# Fitting a nanobody to the mRNA interferase YoeB

How can one binder satisfy a surface that mixes greasy side chains, exposed backbone and charges of both signs? This site on YoeB, an mRNA interferase from Candidatus Daviesbacteria, offers all three across a strand and its neighboring helices. Covering the nonpolar parts should help, but any polar group that loses its water needs a new partner.

Target sequence: MKPMRPKQILYTSHFLRQIKKIPGEEKKLLGKFEKIFRQDCFDCRLKTHKLSGKLDGFWACSVSYKTRILFEVGKDNVVTLNDIGSHDIYK

Starting nanobody: EVQLVESGGGLVQPGGSLTLSCAASGFTFSRYNMAWYRQAPGKKRELVAFITNRDGTVYMDSVKGRFTISRDNAKNSVYLQMNSLRAEDTAVYYCAAGLSIFDPDSWGQGTLVTVSS

Here is the predicted structure of the unmutated complex.
Amino acid sequence: MKPMRPKQILYTSHFLRQIKKIPGEEKKLLGKFEKIFRQDCFDCRLKTHKLSGKLDGFWACSVSYKTRILFEVGKDNVVTLNDIGSHDIYK
Amino acid sequence: EVQLVESGGGLVQPGGSLTLSCAASGFTFSRYNMAWYRQAPGKKRELVAFITNRDGTVYMDSVKGRFTISRDNAKNSVYLQMNSLRAEDTAVYYCAAGLSIFDPDSWGQGTLVTVSS
Repeated sequence: MKPMRPKQILYTSHFLRQIKKIPGEEKKLLGKFEKIFRQDCFDCRLKTHKLSGKLDGFWACSVSYKTRILFEVGKDNVVTLNDIGSHDIYK
Repeated sequence: EVQLVESGGGLVQPGGSLTLSCAASGFTFSRYNMAWYRQAPGKKRELVAFITNRDGTVYMDSVKGRFTISRDNAKNSVYLQMNSLRAEDTAVYYCAAGLSIFDPDSWGQGTLVTVSS
């Protein structure tokens, strides 16, 4: 699978609201997560997978086994982070 | 070349106010997320507040309601208004810029804020 380096990363207002709810221990992992993500959002360490059904067109990846991020890839490799949280992000 | 230059640090009394400024150059400012971090003596650098390239903002719980981050894309500048300062706010404050919020690409040299009676 070819590496996909985001040209730009955008954050929705929903994502920013959900970040405030993330436990401090999980927030500490976000720097390491973004270092990997910005080089290749499909890096195997992120366990990125495509979603279907209601969430068709979205991808999910892991910050940790507790914390997931929902994102989409737009034109020109602009990536938008839509949600962050536990398994509830799939509902 | 990317440059971030902080200013506005100094000595203030508890309860006082201070405005930090960060002038940026060498990149397309409006496309970048901006943040303020701080490092207190003997502690690790920690995020204080960030402002996205679409003006979304997030604050640490300990500064929420007291600090305000803002940006002026016309002046390539980001600001941190600090009110109701406490001794525990004493730290070197760093301006940071990046295409991601939690892994900045560039850092300023820092400006010292000391809150002491």

Structures and effects on binding alike are computed by a structure prediction model, not measured. Residues are numbered sequentially along each chain, without an antibody numbering scheme.

At the start, the binder's CDR2 loop lies against target L10, Y11, L16, I19 and K20. In CDR3, binder I101 makes backbone hydrogen bonds to target Y11 and E34, while binder F102 rests against target I19, L30 and E34. Binder D103 forms salt bridges with target K35 and R38, and binder D105 also pairs with that arginine.

All mutations are in the binder. Each mutant is built on and compared with the current lead, initially the starting nanobody.

## R31I + G56L

What happens when aliphatic side chains replace a CDR1 arginine and a CDR2 glycine?

Result: The mutant is a better predicted binder and becomes the current lead. Binder R31 holds a positive charge near target K7, whereas I31 is neutral and only grazes target K7 and Q8. Binder G56 hardly reaches target L16, but L56 settles against both L16 and S13. Less repulsion and more nonpolar contact are both plausible causes, and this pair does not separate them.

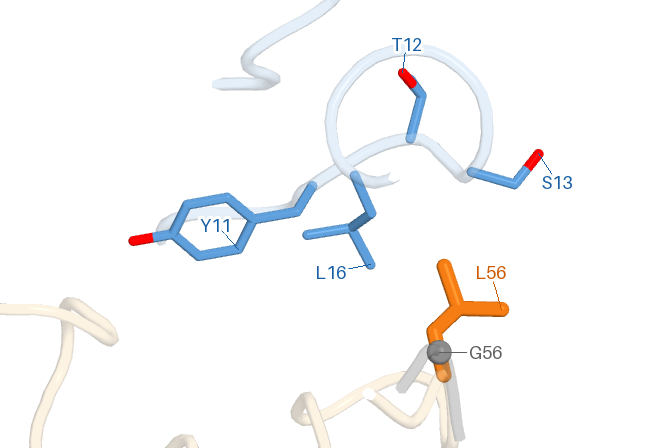
G56L beside target Y11, T12, S13 and L16, with the old residue in gray, the new side chain in orange and target residues in blue. These views use one predicted model apiece and draw its polar contacts as dashes; the text goes by what most predictions agree on, which may be fewer bonds.

## T52M + L56Y + S100H

How does the interface respond to larger side chains in both CDR2 and CDR3?

Result: The combination is predicted to be strongly deleterious. In the lead, binder T52 skims target L16, binder L56 covers target S13 and L16, and binder S100 sits against target E34. The mutant cannot be placed reliably on the target. Crowding is a reasonable guess, though it could arise at any of these positions.

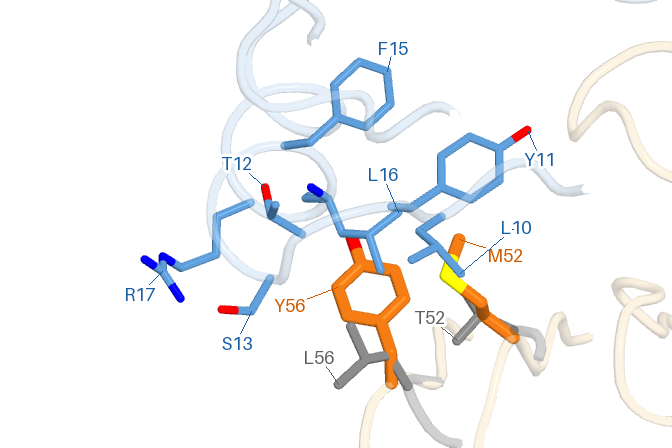
L56Y and T52M, overlaid on the lead's pose, near target Y11, T12, S13 and L16.

## F102V

What follows when valine replaces the phenylalanine of CDR3?

Result: F102V is a far poorer predicted binder, with no dependable binding geometry. Binder F102 spans target I19, L30 and E34, and its backbone hydrogen-bonds to E34. Valine is also nonpolar, but its short, branched side chain probably cannot cover the same helical surface.

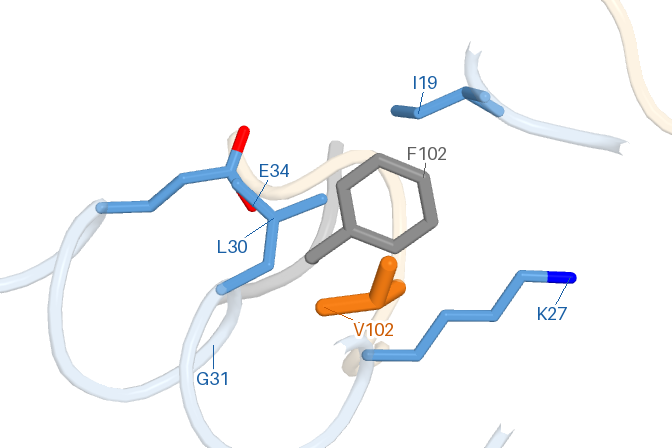
F102V among target I19, L30, G31 and E34.

## I31R + R54G

Suppose CDR1 regains its arginine while CDR2 trades one for glycine. How does the mutant compare?

Result: It is a poorer predicted binder. Binder R31 now lies against target K7, bringing like charges together, and G54 gives up the contact that R54 makes with target L10. Some new contacts appear elsewhere, but binder I101 and F102 lose their backbone hydrogen bonds to the target. This suggests that the mutations unsettle CDR3 from a distance.

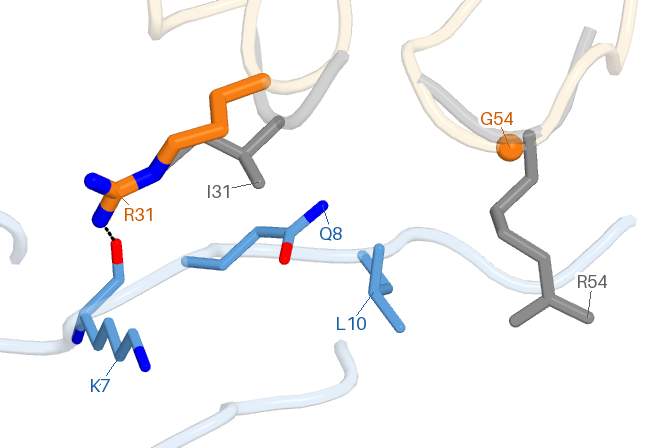
I31R and R54G near target K7, Q8 and L10.

## V58L + I101Q + D103S

What is the effect of a longer aliphatic residue in CDR2 plus two neutral, polar replacements in CDR3?

Result: Together they are predicted to be highly deleterious, and the modelled complex becomes uncertain. In the lead, binder V58 contacts target L16 and binder I101 contacts target Y11. Glutamine would set an amide beside that aromatic ring, and serine cannot reproduce the salt bridges from D103 to target K35 and R38. Either could matter, but no mutation is isolated here.

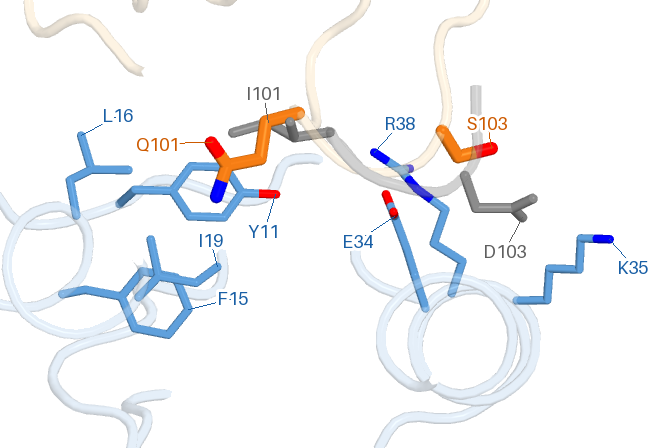
I101Q and D103S with target Y11, E34, K35 and R38.

## L99E + S100P

How do a glutamate and a proline fare side by side in CDR3?

Result: This mutant is a much poorer predicted binder and lacks a well-defined position on the target. Binder L99 lightly brushes target P6, K7, I9 and Y11, while binder S100 meets target E34. A carboxylate may be costly in this partly nonpolar spot, and proline may distort the backbone just ahead of the loop's hydrogen bonds.

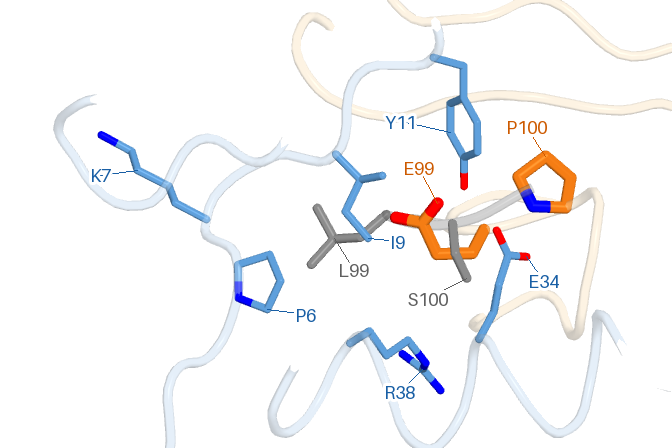
L99E and S100P, overlaid on the lead's pose, near target P6, I9, Y11 and E34.

## N33M

Binder N33 makes only glancing contact with target I9 and Y11. What does methionine do at this CDR1 position?

Result: N33M alone is predicted to be strongly deleterious, leaving no trustworthy model of the complex. The light contacts of asparagine do not explain so large an effect. Its compact, polar amide may suit the edge of the target strand better than a longer, nonpolar chain.

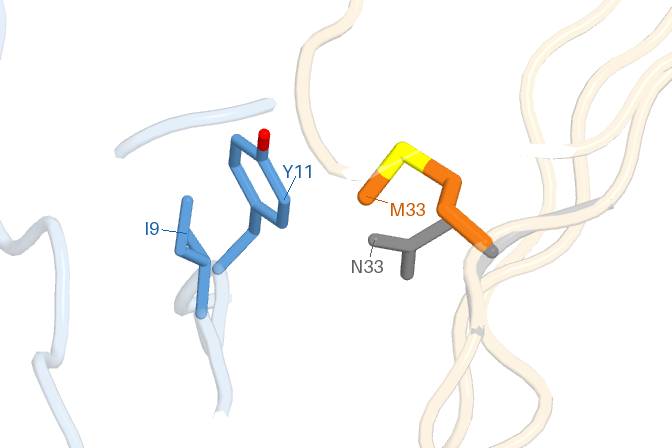
N33M, overlaid on the lead's pose, beside target I9 and Y11.

## R54K + F102N + D103N

What comes of exchanging basic residues in CDR2 while placing two asparagines in CDR3?

Result: A far poorer predicted binder emerges, with its docking unresolved. Lysine keeps the charge of binder R54, which lies against target L10. The asparagines, however, remove both the ring that covers target I19 and L30 and the charge that pairs with target K35 and R38. These seem the likelier causes, although their shares are unknown.

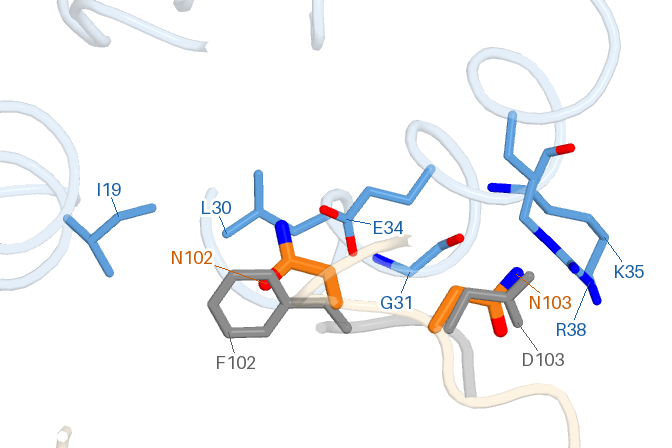
D103N and F102N, overlaid on the lead's pose, near target I19, L30, K35 and R38.

## S30A + D105L

How does the binder respond when a CDR1 serine and a CDR3 aspartate turn nonpolar?

Result: The pair is predicted to be severely deleterious, and no convincing complex forms in the model. Binder S30 has no consistent target contact, whereas binder D105 forms a salt bridge with target R38. Losing that bridge is the simpler explanation, but an effect of S30A cannot be excluded.

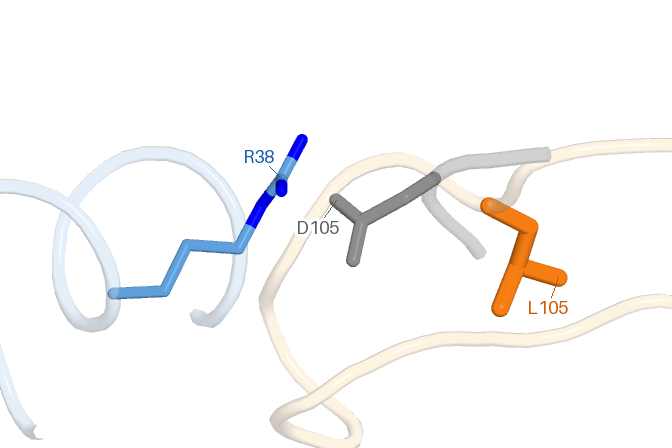
D105L, overlaid on the lead's pose, next to target R38.

## F50M + L56W + S100R

What if CDR2 loses one aromatic residue and gains another, while CDR3 takes an arginine?

Result: The mutant is a much poorer predicted binder, of uncertain orientation. Binder F50 and L56 both contact target L16 in the lead, so their replacements reshape the cover over that leucine. Arginine at binder position 100 could in principle pair with target E34, but it may be too large for the space that serine occupies.

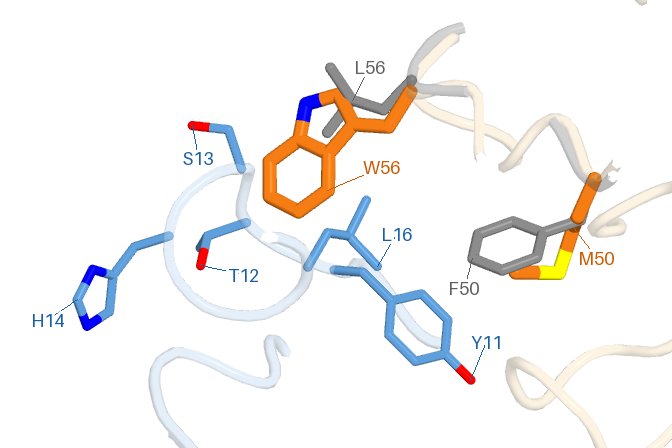
L56W and F50M, overlaid on the lead's pose, near target Y11, S13 and L16.

## F102N

What does asparagine at position 102 do on its own?

Result: It is predicted to be strongly deleterious even with binder D103 intact, and the nanobody finds no reliable placement. A small polar amide seems ill suited to target I19 and L30. Since nonpolar valine also fares badly, the loss of the broad ring is a more consistent explanation than polarity alone.

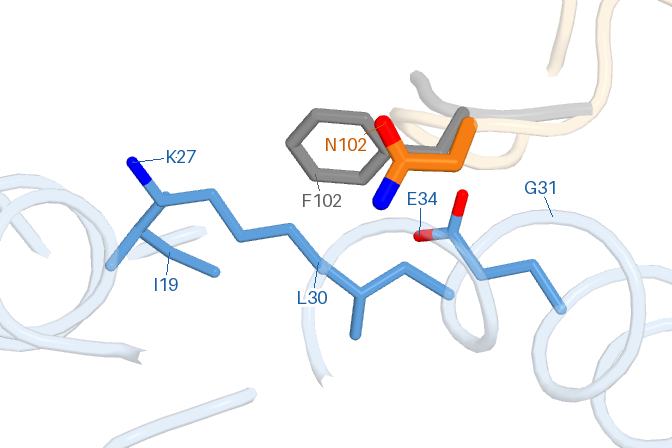
F102N, overlaid on the lead's pose, among target I19, L30 and E34.

## L99Y

Tyrosine brings a ring and a hydroxyl to position 99 in CDR3. How does it compare with leucine?

Result: L99Y is a poorer predicted binder. Where leucine only skims the surface, binder Y99 hydrogen-bonds to the backbone of target P6, K7 and Q8 and presses against target K7, Q8, I9 and R38. Meanwhile, binder R54 loses contact with target L10, and binder D103 with target G31. The larger residue may shift the overall fit enough to outweigh its local gains.

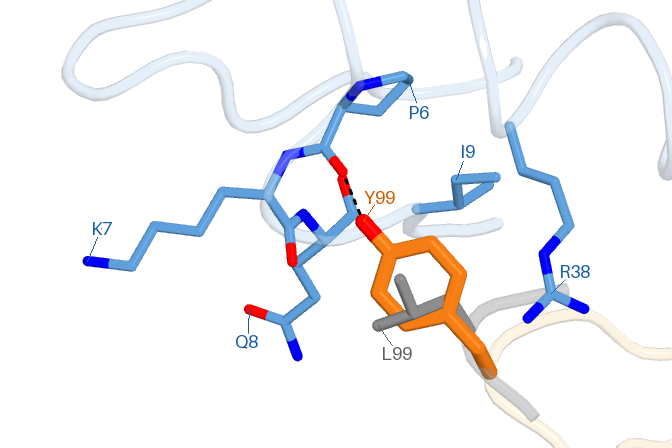
L99Y with target P6, K7, Q8, I9 and R38.

## F102L

How does leucine, a larger aliphatic residue than valine, perform at position 102?

Result: F102L is predicted to be highly deleterious, with no credible bound arrangement. Leucine retains hydrophobic bulk but lacks the flat face that phenylalanine presents between target I19, L30 and E34. Taken with valine and asparagine, it points to a need for the ring's size and shape.

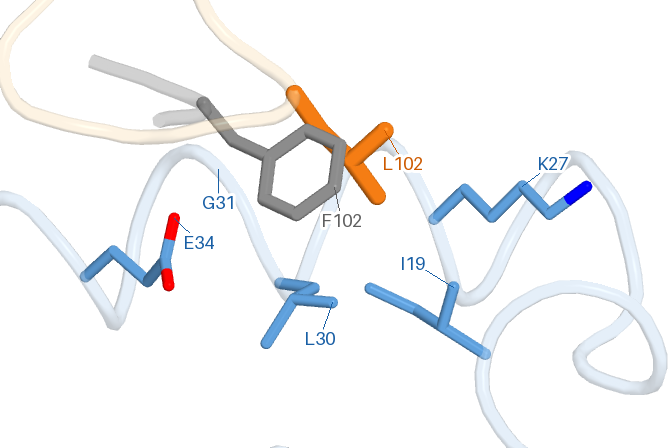
F102L among target I19, K27, L30 and E34.

## I31Q + N33Y

What happens when CDR1 presents glutamine and tyrosine to the target strand?

Result: The nanobody becomes a far poorer predicted binder and cannot be docked with confidence. In the lead, binder I31 grazes target K7 and Q8, and binder N33 grazes target I9 and Y11. As with N33M, extra bulk at position 33 may be the difficulty, although I31Q could contribute.

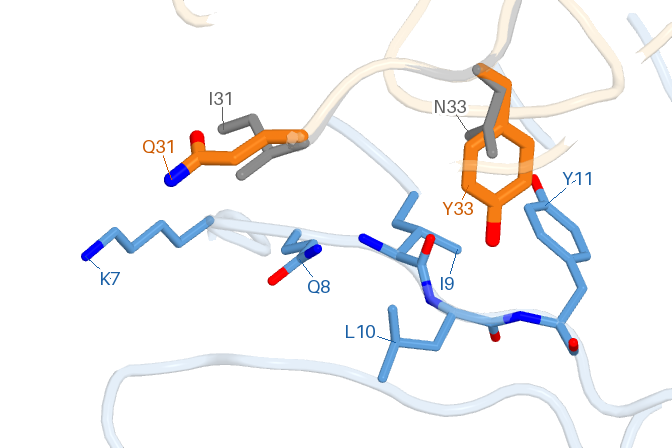
N33Y and I31Q, overlaid on the lead's pose, along target K7, Q8, I9 and Y11.

## N53D + S100N

What is the effect of an added negative charge in CDR2 and a slightly larger polar residue in CDR3?

Result: These modest changes are predicted to be strongly deleterious, leaving the binding mode undefined. Binder N53 lies at the fringe of target Q8, I9 and L10, where aspartate would lack the amide's ability to donate a hydrogen bond. Asparagine at binder position 100 may crowd target E34. Both explanations remain open.

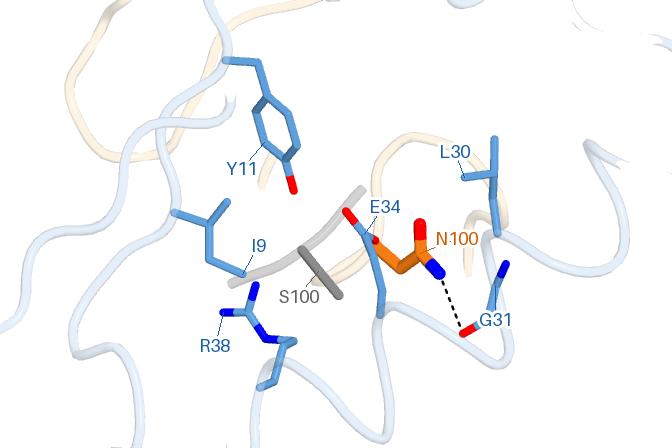
S100N near target I9, Y11, E34 and R38.

## R54M + I101L

How does the design fare with methionine for the CDR2 arginine and leucine for its isomer in CDR3?

Result: The pair is predicted to be beneficial, and both mutations enter the current lead. Binder L101 keeps the backbone hydrogen bonds to target Y11 and E34 and still leans on Y11. Binder M54 touches target L10 more lightly than arginine does. These contacts do not explain the gain, though leucine's different branching might fit the tyrosine better.

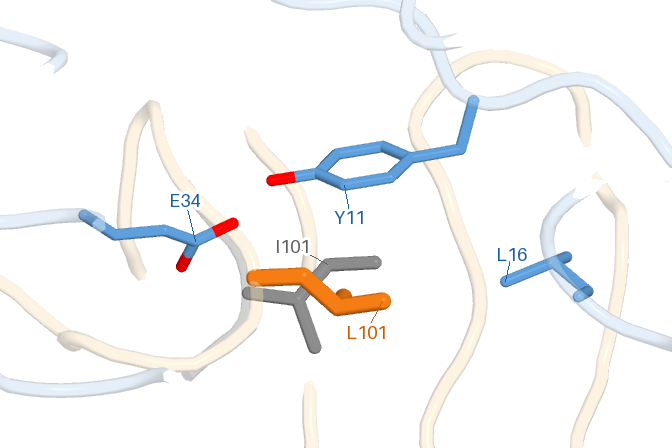
I101L beside target Y11, L16 and E34.

## S100G

In the current lead, binder S100 contacts and hydrogen-bonds to target E34. What happens without its side chain?

Result: S100G is a better predicted binder and is carried forward. Glycine gives up that hydrogen bond and only brushes target I9, Y11 and E34. Elsewhere, binder F102 gains contact with target F15, while binder F50 parts from target L16. A smaller, more flexible residue may let CDR3 seat its phenylalanine more closely. That reading fits the poor predictions for mutants with histidine, proline, arginine or asparagine here, though each carries other mutations.

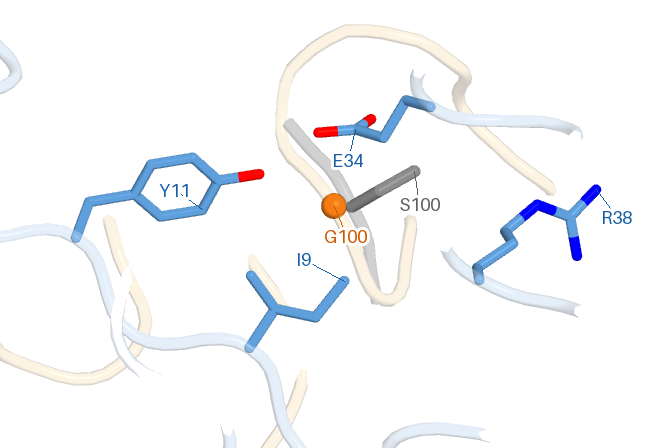
S100G with target I9, Y11, E34 and R38.

## I31H + M54R + V58L

What follows from histidine in CDR1, together with a restored arginine and a longer aliphatic residue in CDR2?

Result: The set is predicted to be beneficial, making this mutant the current lead. Binder H31 and R54 contact target Q8 and L10 respectively, as I31 and M54 do in the preceding lead. The clearest difference is at binder position 58, where valine meets target L16 but leucine meets target K20, perhaps along the lysine's hydrocarbon stem. No single mutation can take the credit, but methionine at position 54 is evidently dispensable in this combination.

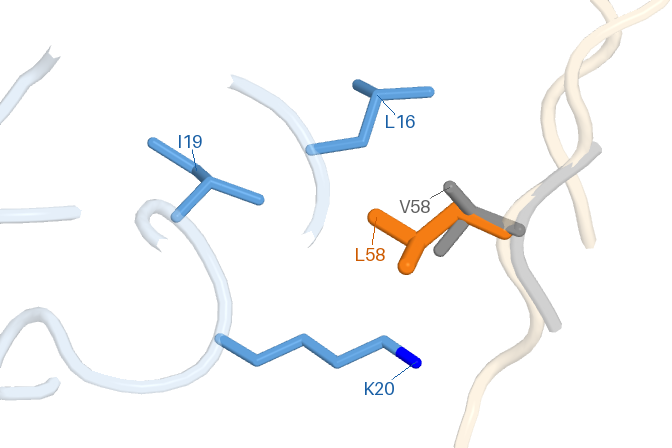
V58L near target L16, I19 and K20.

## L101R

Binder position 101 lies near both target Y11 and target E34. How does arginine do there?

Result: L101R is a far poorer predicted binder, without a settled position on the target. Leucine rests its side chain on target Y11 and hydrogen-bonds to target E34 through backbone. The nearby acid therefore need not favor a positive side chain, and arginine probably brings charge and length into a largely nonpolar space.

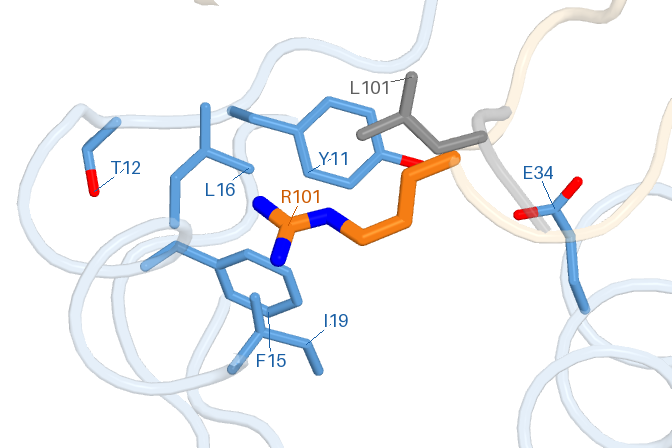
L101R, overlaid on the lead's pose, among target Y11, F15, L16, I19 and E34.

## R31H + G56L + V58L + S100G + I101L

The best design overall carries these five mutations and is a far better predicted binder than the starting nanobody, with a confidently modelled interface.

Final sequence: EVQLVESGGGLVQPGGSLTLSCAASGFTFSHYNMAWYRQAPGKKRELVAFITNRDLTLYMDSVKGRFTISRDNAKNSVYLQMNSLRAEDTAVYYCAAGLGLFDPDSWGQGTLVTVSS

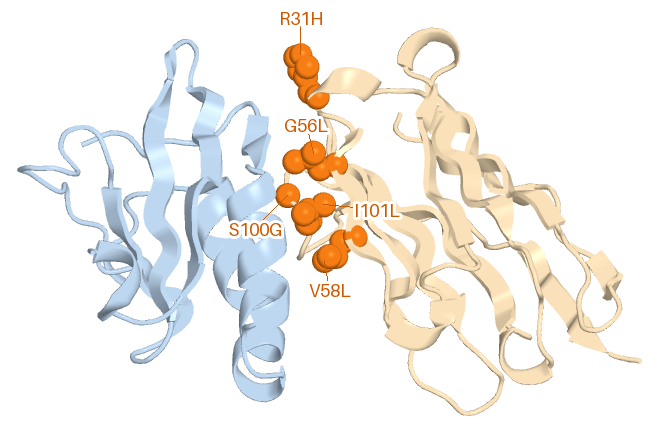
The whole final complex, with the target in pale blue, the binder in pale orange and the side chains that differ from the start as orange spheres.

## What this target wants from a binder

The predictions favor an interface centered on CDR3. Binder F102 lays an aromatic ring against target Y11, F15, I19 and L30, and every smaller replacement tried is predicted to be strongly deleterious. Binder position 101 suits an aliphatic residue such as leucine, with backbone hydrogen bonds to target Y11 and E34, and glycine is preferred just before it. Binder D103 and D105 supply negative charge for target K35 and R38, although the evidence for keeping them comes from combined mutations.

Around this core, the predictions favor leucines at binder positions 56, 58 and 99, facing target L16, K20 and I9 respectively. Binder N33 and N53 both hydrogen-bond to the backbone of target I9 in the final model, which argues for compact amides. Binder positions 31 and 54 allow more variety, with isoleucine or histidine at the first and arginine or methionine at the second.

In the binder, the predictions disfavor bulk at positions 33 and 100, tyrosine at 99, arginine at 101, and loss of the ring or the acids of CDR3. On this surface, a well-seated loop appears to matter more than extra contacts from any one side chain.